# Interface mutations in a nanobody designed against ROS kinase

The target was proto-oncogene tyrosine-protein kinase ROS from Rhizoctonia solani, possibly a single domain of it.

Target sequence: MDQSIRWAAPELLEGREAPTDKGDIYSLGMTILEVLTGSQPYAGIDALTALENIISGKLPERPEKYLPSGSKPADLLWSLLNDCWAYDPQQRPAAAKVQDKLGSLVAKFTQEFSAGV

Starting nanobody sequence: EVQLVESGGGLVQPGGSLRLSCAASGFTIDGSNMAWFRQAPGKEREGVSGIYPRVRLTYYADSVKGRFTISSDNAKNTVYLQMNSLRPEDTAVYYCARARPGRPSGFNPEAYDYWGKGTLVTVSS

Structure prediction before any mutation:
């Protein structure tokens, strides 16, 4: 079980805390980012720098091409991702809450797309 | 109590090789960034190589890339530095260090909270 560095929560990379579902929420956020952008988290950044960013709490840059600032659905999704990446695992949302928010946001993006874009 | 004990230093001719060991106790190296630093007489301590043993990620100072290899044996709780093609400018006291958790460490000595006493490497004919 060799989880890739770029998707792993800081407490798991440093072994500071026992694994919990909160580490999985962090990784889910990174997977969503990967799906949105088609690129791994911290694209264009070397492995050491990516690791040190995660350990120190420096988050990925907002991918404005895919999540433009000022778009309500994009702002909400970016906010959800930042919640998934809370440095303190206890501040991360439960899986059910993430799922509900994603479902609502996907519906909003689908409506926007269908409306003539 | 956290302790880091370096060994393996000595006198070697240019072009020679040495392997340094850093035996850790009081914590498991698996969850830490571990690094080797060195300090030559009259110079400031500088980073040599580091490793994150859990994820097997290693990094090196430019001056040692291709000549030095850092590794770990998690079962022995030990970090190694294999030094090949040694040069007189590699002469220094070599220190093993453990990084503070939750901070970018790289080769900033202030990012490290525990240090061994060092082992002397002399490269001379």
């Amino acid at each position: 079980m060799d989880q890739s560095i770029r998707w792993a929560a800081p407490e798991l990379l440093e072994g500071r805390e026992a694994p919990t579902d909160k580490g999985d929420i962090y990784s889910l956020g990174m997977t969503i980012l990967e799906v949105l952008t088609g690129s791994q988290p911290y694209a264009g950044i070397d492995a050491l720098t990516a690791l040190e960013n995660i350990i120190s709490g420096k988050l990925p840059e907002r991918p404005e091409k895919y999540l433009p600032s000022g778009s309500k659905p994009a702002d909400l999704l970016w906010s959800l991702l930042n919640d998934c990446w809370a440095y303190d695992p206890q501040q991360r949302p439960a899986a059910a809450k993430v799922q509900d928010k994603l479902g609502s946001l996907v519906a909003k993006f689908t409506q926007e797309f269908s409306a003539g874009v | 109590e956290v302790q880091l004990v370096e060994s393996g230093g000595g006198l070697v001719q240019p072009g020679g090789s040495l392997r340094l060991s850093c035996a850790a106790s009081g914590f498991t190296i698996d969850g830490s960034n571990m690094a080797w630093f060195r300090q030559a007489p009259g110079k400031e301590r500088e980073g040599v190589s580091g490793i994150y043993p859990r994820v097997r990620l290693t990094y090196y100072a430019d001056s040692v890339k291709g000549r030095f290899t850092i590794s770990s044996d998690n079962a022995k709780n030990t970090v190694y530095l294999q030094m090949n093609s040694l040069r007189p400018e590699d002469t220094a006291v070599y220190y093993c260090a453990r990084a503070r958790p939750g901070r970018p460490s790289g080769f900033n000595p202030e990012a490290y909270d525990y240090w061994g006493k060092g082992t002397l490497v002399t490269v001379s004919s």

None of these binders was made or assayed, and all structures and binding effects are computed predictions.

## The binder's CDR3 and CDR2 along the target's A47–S56 helix

The first variant introduced P104E and S105D into the starting design, which served as the initial baseline. In the binder's CDR3, P104 had rested against target E52 and S56, and the S105 backbone had hydrogen-bonded to E52. Predicted binding after the pair was greatly reduced. The binder could not be placed reliably on the target. Acidic side chains near E52 may have been repelled, or losing proline may have loosened the loop, but the mutations were not tried separately.

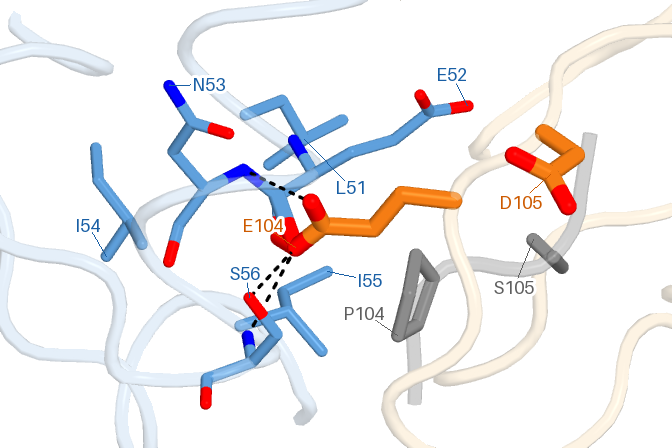
P104E and S105D near target E52, I55 and S56, with old side chains in gray, new ones in orange and target residues in blue. The close-ups each come from a single predicted structure, whose polar contacts are dashed; the text follows the consensus of the predictions, so the two can differ.

L57S replaced a CDR2 leucine that lay against target A47, L48 and L51. It seemed to diminish predicted affinity sharply, and no dependable complex emerged. Serine was probably too small and polar to cover this hydrophobic patch.

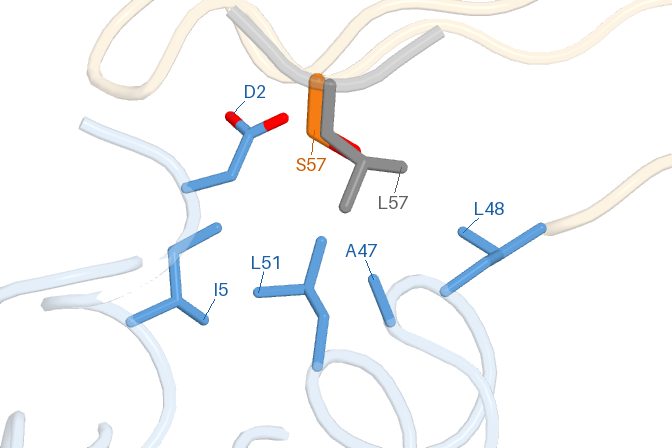
L57S beside target I5, A47, L48 and L51.

Y52M removed a CDR2 tyrosine that contacted target L48, L51 and I55 and hydrogen-bonded to target E52. Applied to the baseline, it strongly disfavored modelled binding. The binding mode became uncertain, suggesting that a flexible hydrophobic chain could not stand in for the flat ring and its hydroxyl.

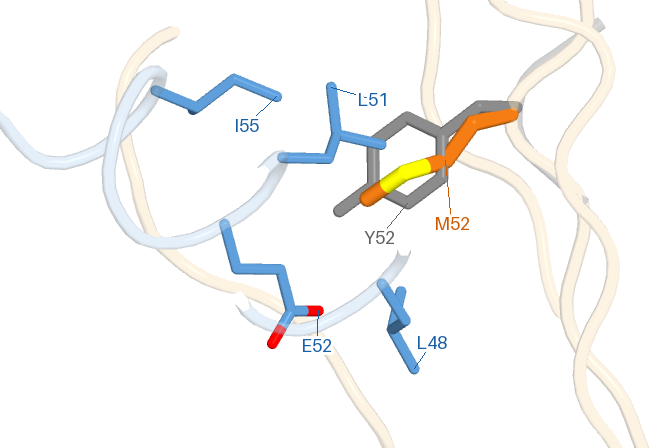
Y52M laid onto the earlier design's pose, with target L48, L51, E52 and I55.

Y59I altered another CDR2 tyrosine, which leaned on target L48. Given this mutation, the binder was expected to bind far worse. No trustworthy contacts could be assigned, though the shorter, branched isoleucine may have failed to cover L48 as the ring had.

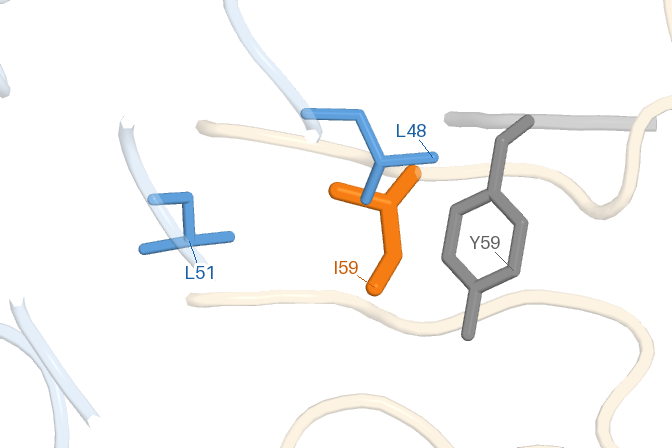
Y59I near target L48 and L51.

## The binder's CDR1 and CDR2 near target E14 and L51

G31K added a side chain in CDR1, where glycine had only grazed target E14. The variant was predicted to associate about as readily as the baseline and was not kept. K31 merely brushed target E14 and G15, consistent with a peripheral position. Elsewhere, binder R54 traded target L13 for G15 and a hydrogen bond to the L12 backbone, while binder Y52 lost its L48 contact and its bond to E52.

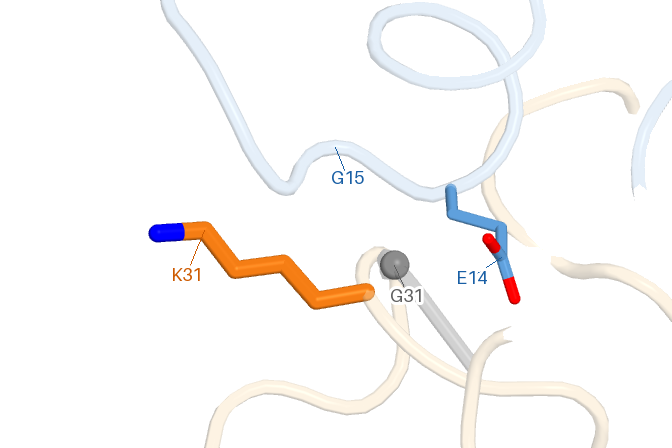
G31K next to target E14 and G15.

Y52L put leucine in place of the tyrosine that met target L48, L51, E52 and I55. Computed binding after this mutation fell steeply, and the complex was poorly defined. As with methionine, hydrophobicity alone was apparently insufficient.

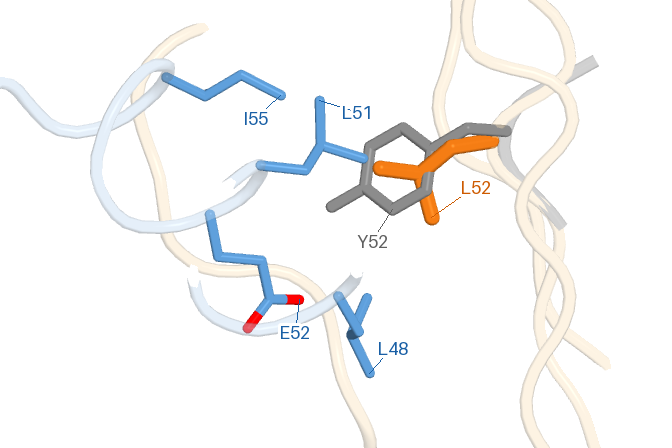
Y52L laid onto the earlier design's pose, with target L48, L51, E52 and I55.

## The binder's CDR3 between target E14 and E52

P101R replaced a CDR3 proline that made only glancing contact with target E14 and R16. It appeared to enhance predicted affinity, and the variant became the baseline. R101 lay along target E14 and hydrogen-bonded to its backbone, while binder R54 gained a bond to the target L12 backbone and contact with G15. A long side chain that donates hydrogen bonds probably reached what proline could not.

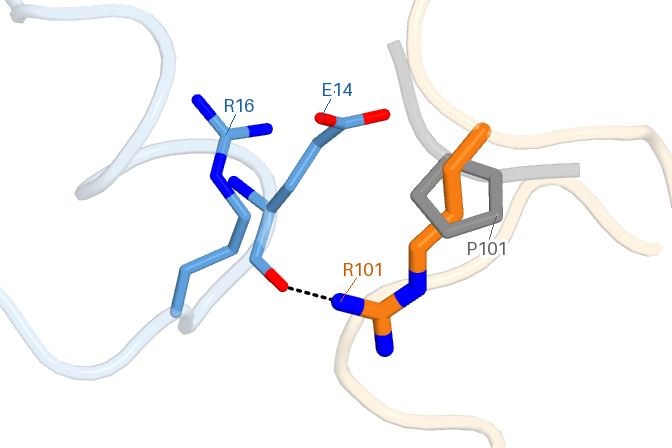
P101R beside target E14 and R16.

G106R changed a CDR3 glycine whose backbone had hydrogen-bonded to target E52. Added to the P101R baseline, it favored modelled binding and was carried forward. R106 formed a salt bridge with target E52, hydrogen-bonded to T49 and lay against L48 and E52. Binder L57 gained contact with target I5 and L51, while R54 lost G15. Arginine plausibly suited this spot because its aliphatic stem could cover leucine while its charged tip paired with glutamate.

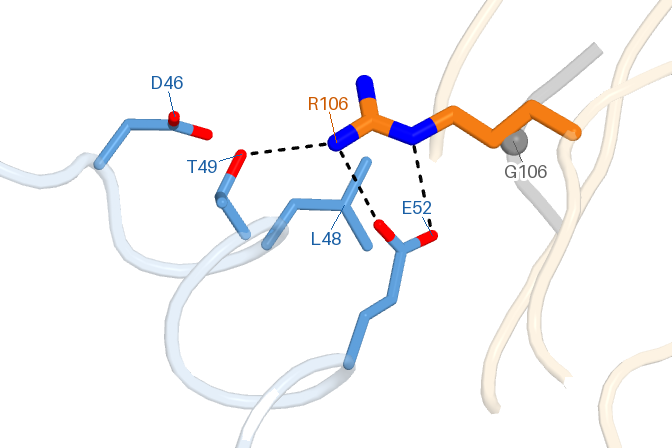
G106R among target D46, L48, T49 and E52.

## The target's hydrophobic patch and L12–R16 segment

G31M and L57Y were introduced together. Binder G31 had skimmed target L13, E14 and G15, and L57 had nestled against I5, A47, L48 and L51. With both mutations, the binder was expected to bind worse. M31 contacted target G15, R16 and E17 and formed a backbone-to-backbone hydrogen bond with G15. Y57 kept leucine's partners and bonded to the L48 backbone, and binder V55 gained target L13. However, binder Y52 lost L48 and R101 lost its bond to E14. These losses may have outweighed the gains, though neither mutation could be blamed alone.

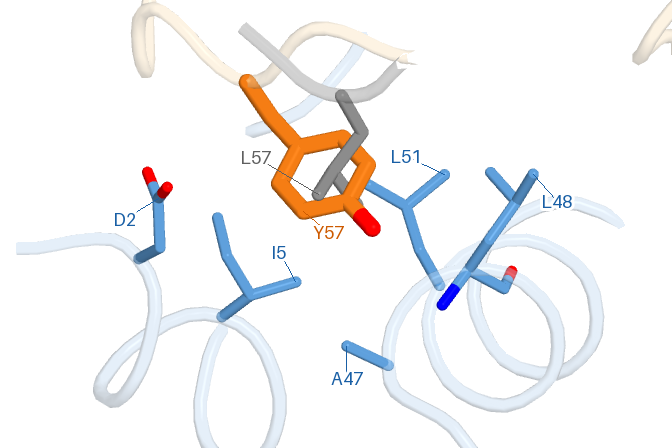
L57Y with target I5, A47, L48 and L51.

G31N and L57Q placed amides at the same peripheral glycine and patch-covering leucine. This variant was predicted to associate less readily than the baseline. N31 touched target G15, while Q57 retained I5 and L51 but lost A47 and L48. Poorer hydrophobic coverage would fit the L57S result, although N31 may also have contributed.

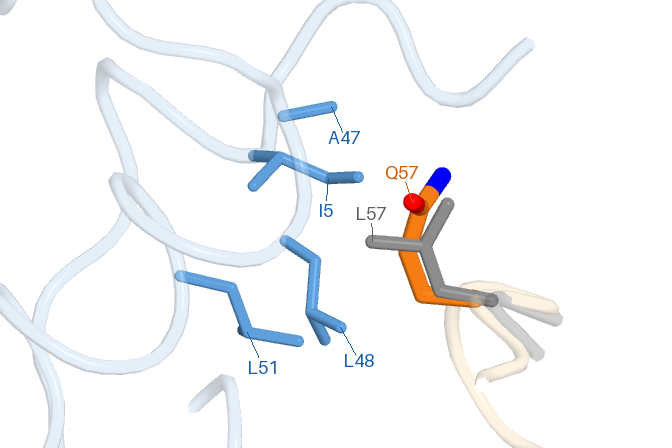
L57Q with target I5, A47, L48 and L51.

R101A truncated the binder arginine that lay along target E14 and bonded to its backbone. Predicted binding afterward was reduced. A101 contacted target R16 instead, supporting the inference that reaching E14 was useful.

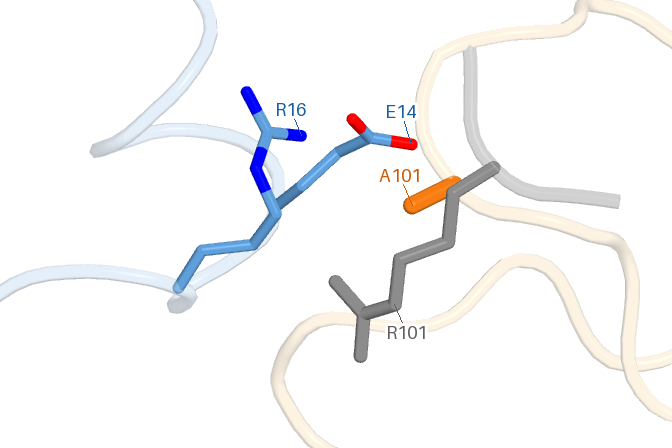
R101A near target E14 and R16.

Y52I and R54V were combined in CDR2. In this baseline, Y52 contacted target L48, L51 and I55, while R54 touched L13 and bonded to the L12 backbone. The pair seemed to diminish computed affinity severely, leaving no credible binding mode. Valine could not make arginine's side-chain bond, but earlier variants suggested that losing Y52 might have been enough.

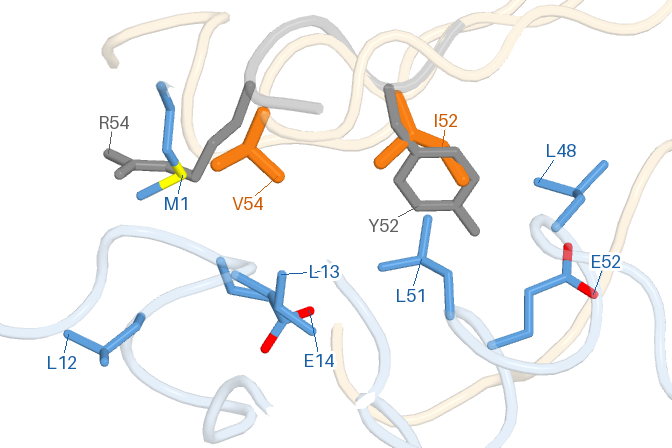
Y52I and R54V laid onto the earlier design's pose, with target L12, L13, L48, L51 and E52.

R54K changed only the arginine that met target L12 and L13. Applied to the baseline, it was roughly neutral for predicted binding and was not retained. K54 contacted target M1, L12 and L13 without the hydrogen bond, which therefore appeared dispensable when another long, basic residue filled the space.

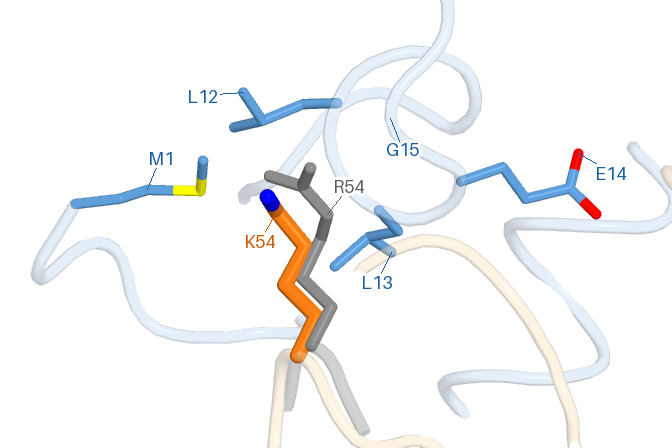
R54K beside target M1, L12 and L13.

## The target's L48–I55 face and neighboring loops

Y52F removed just the hydroxyl from the binder ring that sat against target L48, L51 and I55. Given this mutation, the binder was expected to bind worse. F52 kept the same partners, but binder L57 lost target I5 and P104 lost E52. The hydroxyl made no hydrogen bond to the target in this baseline, so the ring's own contacts did not explain the result; a small shift across the interface may have been responsible.

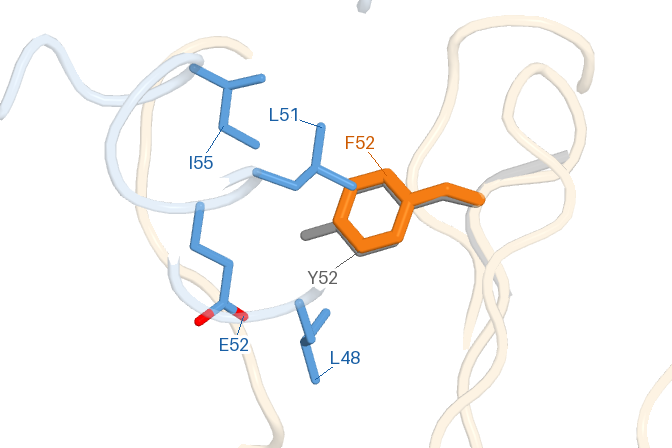
Y52F against target L48, L51, E52 and I55.

R106Y replaced the CDR3 arginine that engaged target L48, T49 and E52. The variant was computed to associate less readily than the baseline. Y106 kept only L48, and binder L57 lost target I5 and L51. Binder S105 gained hydrogen bonds to E52 and R54 gained contact with G15, but these apparently did not make up for the losses, including the salt bridge and the T49 bond.

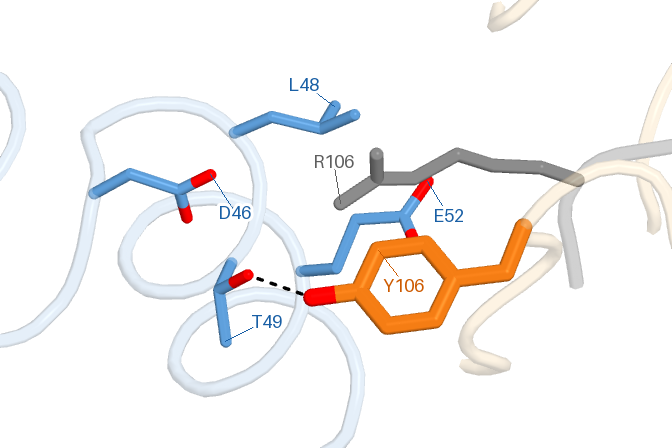
R106Y among target D46, L48, T49 and E52.

R101K and G102Q altered adjacent CDR3 residues. R101 had lain along target E14 and bonded to its backbone, and the G102 backbone had also bonded to E14. Predicted binding after the pair was improved, and both entered the baseline. The E14 interactions persisted, K101 added target R16, and Q102 reached R16 and Y87. This broader coverage of the target's loops probably helped, although the credit could not be divided between the mutations.

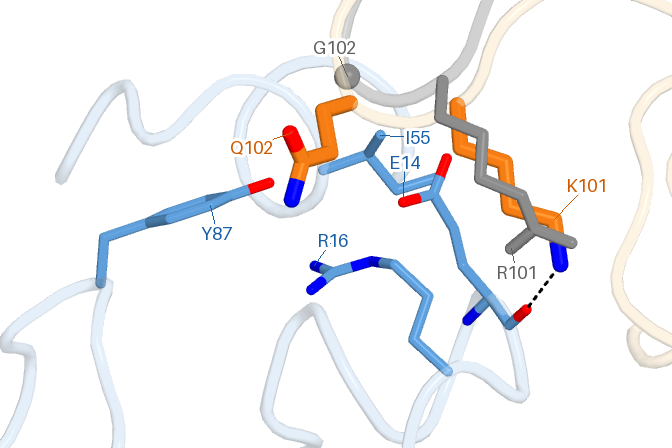
R101K and G102Q with target E14, R16 and Y87.

Y52W enlarged the binder ring that contacted target L48, L51 and I55. It seemed to diminish predicted affinity drastically and was not kept. No reliable complex was obtained, perhaps because the indole was too bulky for a site that accommodated tyrosine.

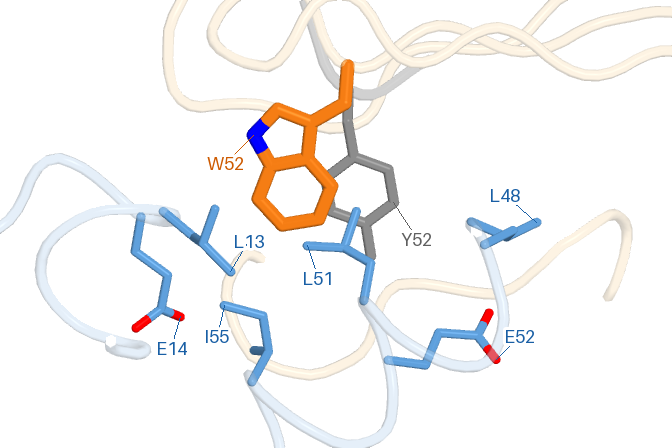
Y52W near target L13, L48, L51, E52 and I55.

## The whole interface

The best design carried P101K, G102Q and G106R relative to the start. It was predicted to bind far better than the starting nanobody, and its interface was modelled with confidence.

Final nanobody sequence: EVQLVESGGGLVQPGGSLRLSCAASGFTIDGSNMAWFRQAPGKEREGVSGIYPRVRLTYYADSVKGRFTISSDNAKNTVYLQMNSLRPEDTAVYYCARARKQRPSRFNPEAYDYWGKGTLVTVSS

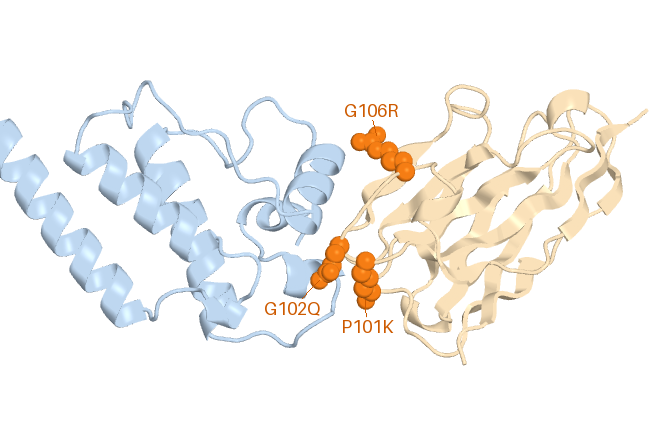
The final complex, with the target in pale blue, the binder in pale orange and the side chains that differ from the start as orange spheres.

The predictions favored a binder whose CDR2 covered the target's hydrophobic surface, with Y52 on target L48, L51 and I55, V55 on I5, L57 on I5, A47 and L51, and Y59 on L48. Tyrosine was preferred to every replacement tried at binder position 52, even phenylalanine. Position 54, beside target L12 and L13, accepted arginine or lysine.

In CDR3, the predictions favored long basic or polar side chains. Arginine at 106 engaged target L48, T49 and E52, and a basic residue at 101 reached the E14 backbone, faring best as lysine paired with a glutamine at 102 that extended to target R16 and Y87. Binder P104 remained against target E52, I55 and S56.

The predictions disfavored replacing binder Y52, placing serine at 57 or isoleucine at 59, making 104 and 105 both acidic, shortening 101 to alanine, and exchanging R106 for tyrosine. No variant mutated at position 31 improved predicted binding, and added contacts were no guarantee of a gain when established ones were lost.